The binder covers one face of a HicB family antitoxin from a Pyrinomonadaceae bacterium: a stretch of helix, the loop that follows it, and neighbouring loops and a strand from earlier in the chain. Hydrophobic side chains lie among many acidic ones on this surface. The binder is a nanobody (VHH), numbered sequentially along its chain and not by an antibody scheme.

Target sequence: MNAAQYTYEAMWSEEERTFIARVTEFPSLAARGDSRGSSLRSLRRVVDAVVKDLAKSGEEIPEPSNGNKRGKK

Starting nanobody: QVQLQESGGGLVQPGGSLRLSCAASGSTGRIAYMGWYRQDPGKGRELVALILPLGGKLYAGSVKGRFTISRDNAKNTVYLEMSSLKPEDTAVYYCNALVRIRKGRFENFWGQGTQVTVSS

Folding the sequences together gives this model.
């Protein structure tokens, strides 16, 4: 399972005056950035590291959300 | 179930140091990773540091080089060594654990938080 299959969103936070990216499958993970894209790239790097470590340790990793089945053949 | 108990917060002068501890109890064998977050009033929690199952460590850019996360597996305890503290580090610090509750399903568990105040 790779991180590209997870559900990412980035939103502007007026209070923090920054973009905040979040990922559905890891609700506690977030990353901030000056743009939507930079926040998502930063978050993706964190998620990739977490998933890689979990997989190497023999742990199960979160499955992508059910919404990822929209493109069924 | 996992329970997390933080300790080590307090008031410190700028440039000072603190060590936070988070003791995990309960079903600790199901913990996938642990980390530290912090939160200013009225804002969301910000990731500060993570420690991963194979010992990989991740830090927020704002604390890299000043904070160190570590783990004592025999005590199921994670530490955050904070040095060169600045007023902007003032926050409530929360311990977090990602815990496998069943195959493919994970939940976050949080401590109650410990206040860190850096003030001249």
């Amino acid at each position: 399972m790779n991180a590209a299959q997870y559900t990412y969103e980035a939103m502007w936070s007026e209070e923090e005056r920054t973009f905040i990216a979040r990922v559905t499958e890891f609700p506690s993970l977030a990353a901030r950035g000056d743009s939507r894209g930079s926040s998502l790239r930063s978050l993706r790097r964190v998620v990739d590291a977490v998933v890689k470590d979990l997989a190497k340790s023999g742990e199960e990793i979160p499955e992508p959300s059910n919404g990822n089945k929209r493109g069924k053949k | 179930q996992v329970q997390l108990q933080e300790s080590g917060g307090g008031l410190v002068q700028p440039g000072g140091s603190l060590r936070l501890s988070c003791a995990a109890s309960g079903s600790t064998g199901r913990i996938a990773y642990m980390g530290w977050y912090r939160q200013d009033p009225g804002k969301g929690r910000e990731l500060v540091a993570l420690i991963l199952p194979l010992g990989g460590k991740l830090y927020a850019g704002s604390v890299k080089g000043r904070f160190t996360i570590s783990r004592d597996n025999a005590k199921n305890t994670v530490y955050l060594e904070m040095s060169s503290l600045k007023p902007e580090d003032t926050a409530v610090y929360y311990c977090n654990a990602l815990v496998r509750i069943r195959k493919g399903r994970f939940e976050n568990f949080w401590g109650q938080g410990t206040q860190v105040t850096v003030s001249s």

All structures and effects here come from comparing computed models, and none is measured. Each mutant is built on and compared with the incumbent, the best design so far.

## Asn108Leu

The predicted affinity class for Asn108Leu is compromised. In the starting design, Asn108 in CDR3 rests against the target's Ser28 and hydrogen-bonds to it. Leucine is similar in size but cannot make that bond, which may be why the mutant has no reliable docked structure. The starting design stays.

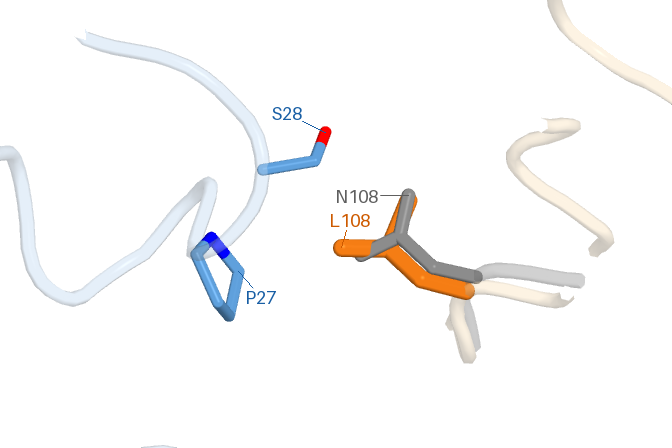
Asn108Leu beside target Pro27 and Ser28, with the old side chain gray, the new one orange and the target's residues blue. The close-ups each come from a single predicted structure, whose polar contacts are dashed; the text follows the consensus of the predictions, so the two can differ.

## Leu52Lys

In our computational screen, Leu52Lys is predicted to weaken binding. Leu52 in CDR2 lies against Val50 and Asp53 of the target's helix. Lysine could in principle pair with the aspartate, but no convincing complex emerges, suggesting that nonpolar cover for Val50 matters more. The edit is dropped.

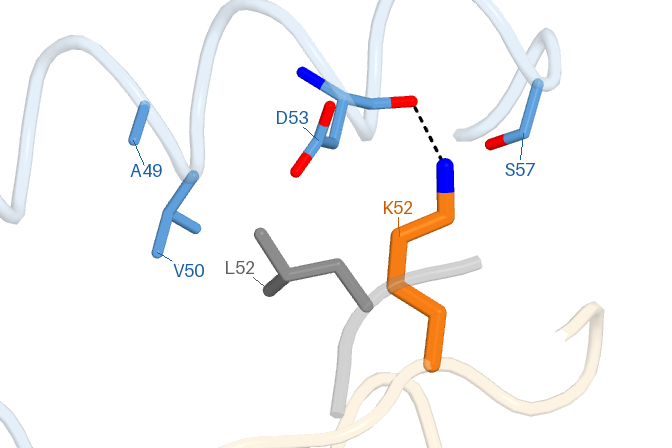
Leu52Lys with target Ala49, Val50, Asp53 and Ser57.

## Leu98Phe

Owing to Leu98Phe, the modelled complex strengthens greatly. Leucine at this CDR3 position contacts the target's Phe26, while phenylalanine keeps that contact and also reaches Pro62. The broad ring probably fills the space between two hydrophobic loop residues, outweighing the loss of a salt bridge from binder Arg100 to target Glu59. This mutant becomes the incumbent.

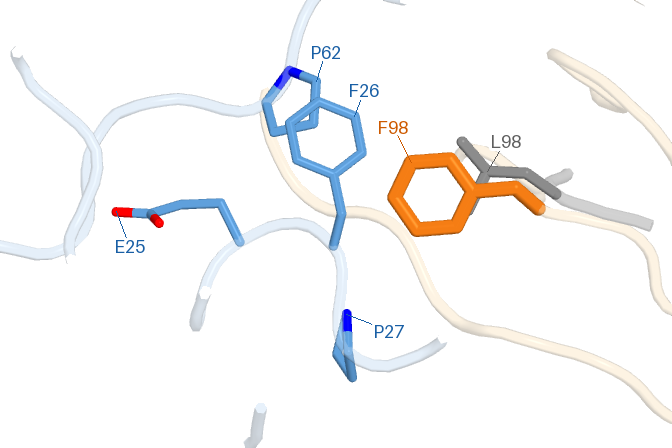
Leu98Phe with target Glu25, Phe26, Pro27 and Pro62.

## Ala32Ile/Tyr33Gly

For Ala32Ile/Tyr33Gly, the predicted affinity class is severely compromised. In CDR1, Ala32 only grazes the target's Leu54, whereas Tyr33 covers its Phe26 and Val50. The mutant cannot be placed on the target with confidence. Removing the tyrosine ring is a plausible cause, but the isoleucine may contribute too. Neither edit is kept.

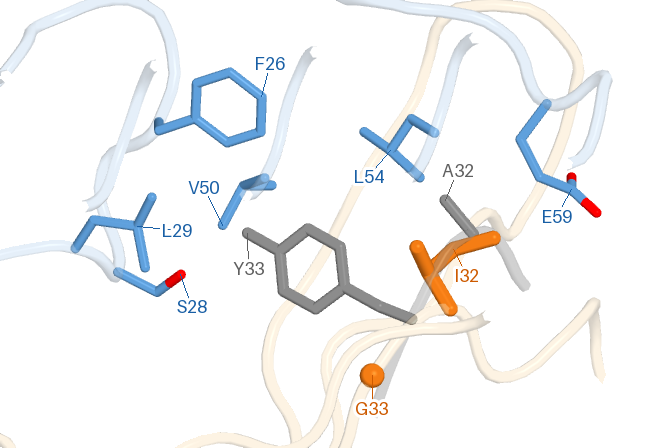
Ala32Ile/Tyr33Gly with target Phe26, Ser28, Leu29, Val50, Leu54 and Glu59.

## Arg105Lys

Our screen predicts that Arg105Lys leaves binding essentially unchanged. Arg105 in CDR3 brushes Gly71 near the target's C-terminus, and lysine finds no lasting partner. Elsewhere, the backbone of binder Gly44 bonds to target Glu16 and binder Leu58 meets target Val46, with no net benefit. The incumbent stands.

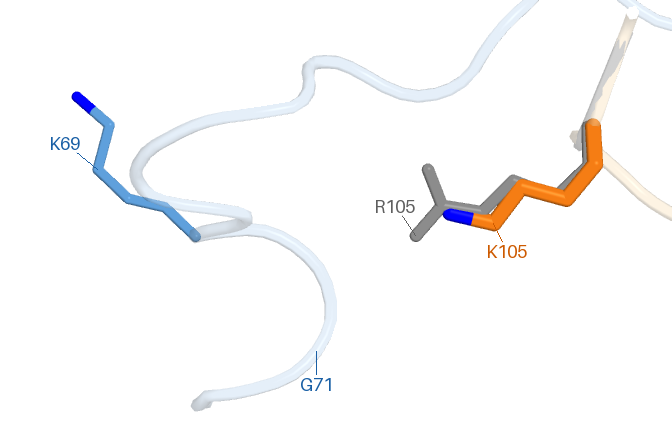
Arg105Lys with target Lys69 and Gly71.

## Glu107Ser

With Glu107Ser, the modelled complex holds about as well as before. Glu107 in CDR3 leans on the target's terminal Lys73, and the shorter serine makes no consistent contact. Charged contacts at an exposed chain end are often worth little, as seems true here. Glutamate stays.

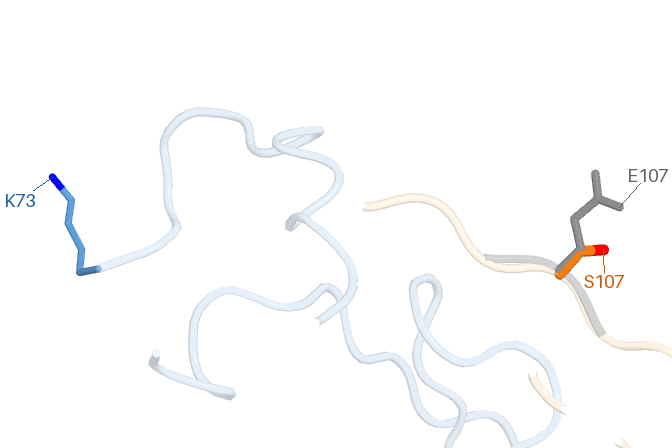
Glu107Ser with target Lys73.

## Leu52His/Phe98Leu

The affinity class computed for Leu52His/Phe98Leu is severely compromised. The pair puts a polar ring where leucine meets target Val50 and Asp53, and removes the phenylalanine spanning target Phe26 and Pro62. No dependable binding mode remains. Leucine is already known to model worse at 98, so this mutant alone cannot show what histidine costs. Both edits are discarded.

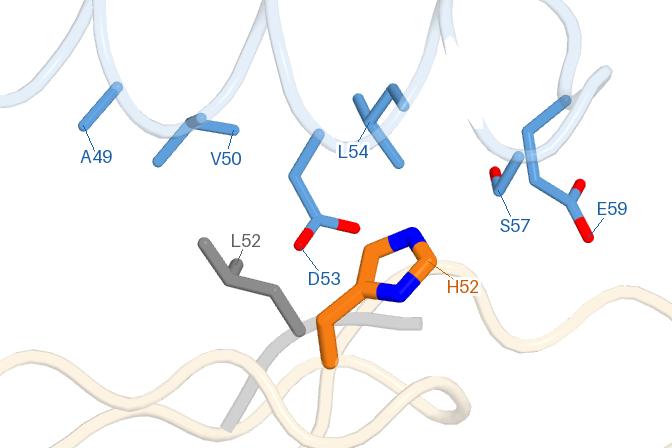
Leu52His, laid onto the earlier design's pose, with target Ala49, Val50, Asp53, Leu54, Ser57 and Glu59.

## Leu54Gln/Phe106Trp

In the screen, Leu54Gln/Phe106Trp is predicted to strengthen binding. Both positions keep their partners. Residue 54 in CDR2 lies against target Asp53, Lys56 and Ser57, bonding to Asp53 through its backbone, and residue 106 in CDR3 covers target Glu60, Ile61 and Pro62. Glutamine may suit its polar surroundings and tryptophan may bury more of the loop, but this mutant does not separate them.

Elsewhere, binder Tyr33 reaches target Leu29, and the backbones of binder Gly44 and Gly56 bond to target Glu16 and Asp53, respectively. Both edits enter the incumbent.

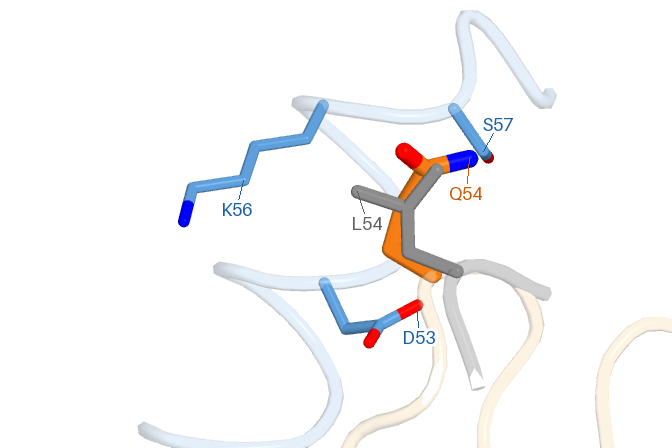
Leu54Gln with target Asp53, Lys56 and Ser57.

## Leu52His

Owing to Leu52His, the predicted complex weakens sharply. With Phe98 retained, histidine alone is enough to leave the docking uncertain. Like lysine, it brings polar atoms and a different shape to the spot against target Val50 and Asp53, which appears to need a compact aliphatic side chain. Leu52 remains.

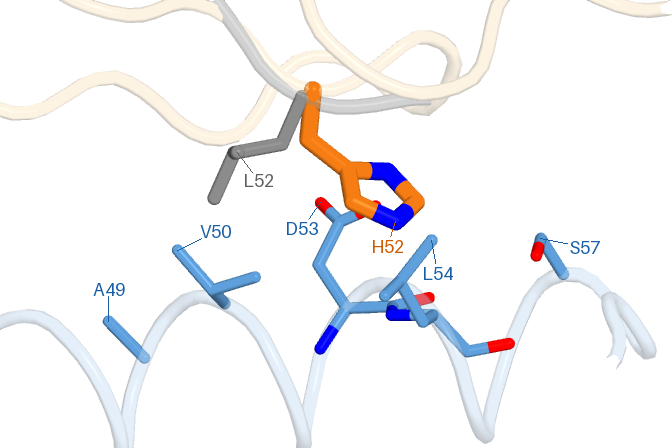
Leu52His, laid onto the earlier design's pose, with target Ala49, Val50, Asp53, Leu54 and Ser57.

## Ala32Val/Asn108Asp

The predicted affinity class for Ala32Val/Asn108Asp is improved. Where alanine hardly reaches target Leu54, valine sits against both Leu54 and Glu59. Aspartate keeps the hydrogen bond to target Ser28 and adds one to its backbone, as suits a carboxylate that can accept bonds from both a hydroxyl and an amide. Binder Tyr33 loses touch with target Leu29. Either edit or both could account for the gain, and both are carried forward.

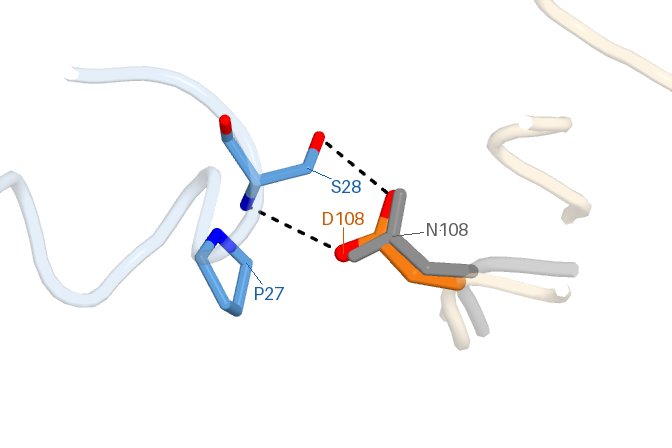
Asn108Asp with target Pro27 and Ser28.

## Tyr33Arg/Arg100Lys

Our screen predicts that Tyr33Arg/Arg100Lys weakens binding. At 100 in CDR3, lysine preserves arginine's packing and salt bridge with target Glu60. At 33, arginine trades tyrosine's cover of target Phe26 and Val50 for a hydrogen bond to Ser28. Binder Arg30 also slips off target Glu59, and binder Val32 and Pro53 off target Leu54. The lost hydrophobic packing is the likelier cause, though neither edit is tested alone. The incumbent holds.

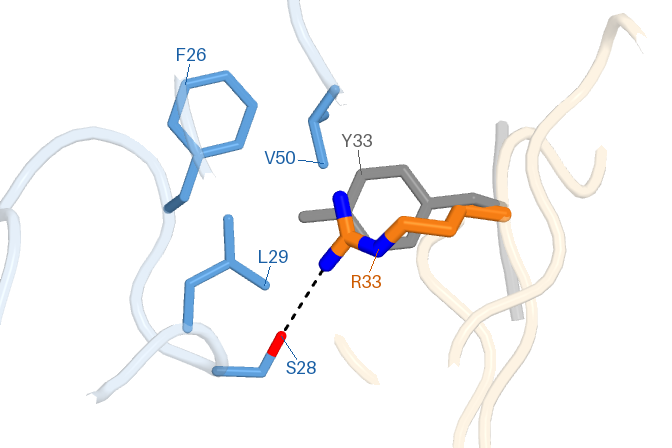
Tyr33Arg with target Phe26, Ser28, Leu29 and Val50.

## Lys103Arg

With Lys103Arg, the modelled complex stays much as it was. Lysine and arginine at this CDR3 position both merely skim the target's Glu60, so the form of the positive charge seems unimportant. The edit is not adopted.

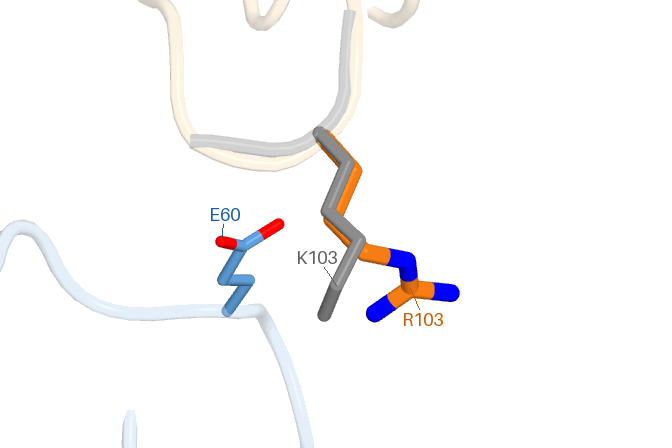
Lys103Arg with target Glu60.

## Gln54Leu/Lys103Pro

The computed affinity class for Gln54Leu/Lys103Pro is essentially unaltered. Leucine keeps glutamine's contacts with target Asp53, Lys56 and Ser57, including the backbone bond, and proline touches target Glu60 as lightly as lysine does. Binder Pro53 loses contact with target Ser57. Position 103 appears not to need a charge at all. The incumbent is retained.

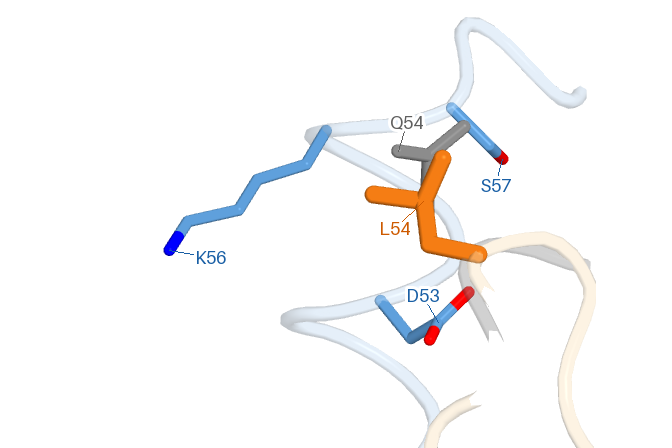
Gln54Leu with target Asp53, Lys56 and Ser57.

## Pro53Lys/Lys103Pro

In our screen, Pro53Lys/Lys103Pro is predicted to leave binding about the same. Pro53 in CDR2 rests on target Leu54 and Ser57. Lysine instead lies against Glu59 and bonds to Asp53 through its backbone, which has the amide hydrogen proline lacks. Pro103 again stays marginal.

Binder Tyr33 shifts from target Phe26 toward Ser28 and Leu29, and binder Glu46 meets target Arg32, while binder Arg30 and Gln54 lose their packing on target Glu59 and Lys56, respectively. Gains and losses apparently cancel, and neither edit is kept.

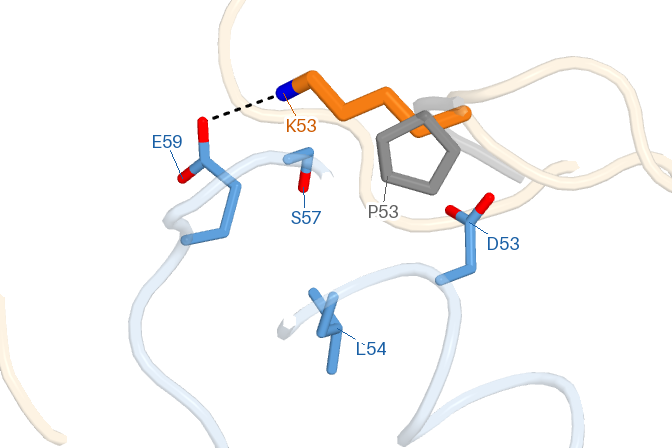
Pro53Lys with target Asp53, Leu54, Ser57 and Glu59.

## Leu50Asp

Owing to Leu50Asp, the modelled complex weakens greatly. Leu50 in CDR2 only lightly touches target Leu29 and Val50. Aspartate forms a salt bridge with target Arg45, but with the nanobody docked differently. A charge beside the hydrophobic patch is probably too costly in the original arrangement, and the new bridge does not compensate. Leucine stays.

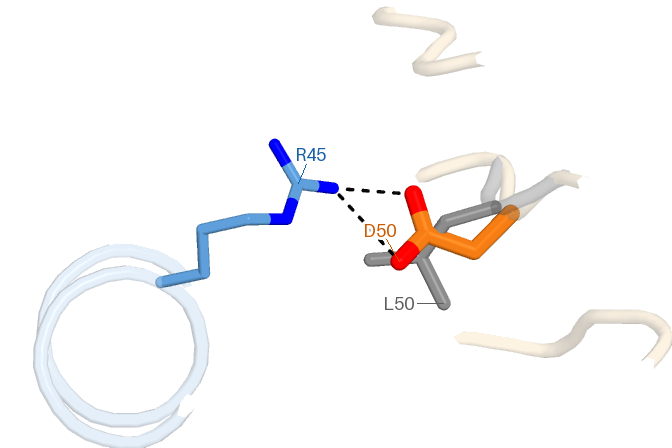
Leu50Asp with target Arg45, the old binder laid onto the new pose.

## Gln54Leu

The predicted affinity class for Gln54Leu is about unaltered. Leucine makes the same contacts with target Asp53, Lys56 and Ser57, although binder Gly56 loses its backbone bond to Asp53. This indifference suggests that Trp106 supplied the earlier gain from Leu54Gln/Phe106Trp, though the background has since changed. Gln54 remains.

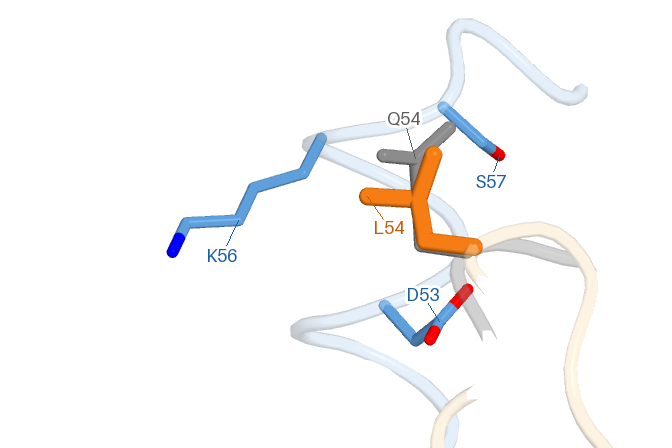
Gln54Leu with target Asp53, Lys56 and Ser57.

## What the predictions favor

The best design carries Ala32Val/Leu54Gln/Leu98Phe/Phe106Trp/Asn108Asp. Its interface is modelled with confidence, and it is predicted to bind far better than the starting nanobody.

Final sequence: QVQLQESGGGLVQPGGSLRLSCAASGSTGRIVYMGWYRQDPGKGRELVALILPQGGKLYAGSVKGRFTISRDNAKNTVYLEMSSLKPEDTAVYYCNAFVRIRKGRWEDFWGQGTQVTVSS

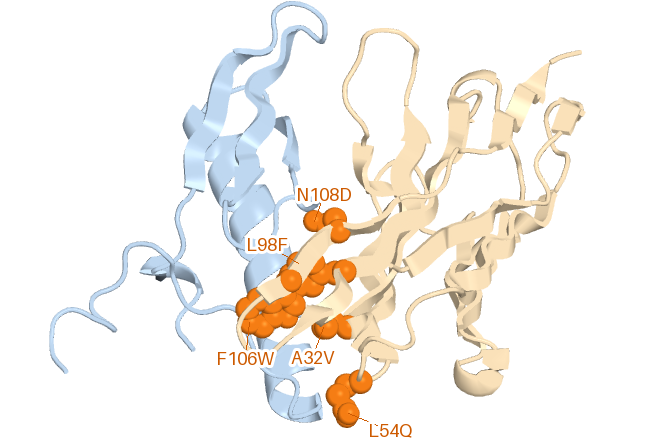
The final complex, with the target pale blue, the binder pale orange and side chains that differ from the start as orange spheres.

The predictions favor hydrophobic cover for the target's Phe26, Val50 and Pro62. On the binder, that means phenylalanine at 98, tyrosine at 33, leucine at 50 and 52, and probably tryptophan at 106. Valine at 32 extends the packing to target Leu54, though its benefit is seen only together with Asp108.

Target Ser28 calls for hydrogen-bonding partners, supplied by the binder's framework Tyr37 and by aspartate or asparagine at 108. Along the acidic edge, binder Arg30 and Arg100 pair with target Glu59 and Glu60, and binder backbone groups bond to target Asp53 and Glu60. Binder positions 53, 54, 103, 105 and 107 tolerate the replacements tried.

The models argue against leucine at 108, mutants that remove the ring at 33, and the charged or polar replacements tried at 50 and 52. A possible salt bridge is a poor exchange for nonpolar packing at the centre of this interface.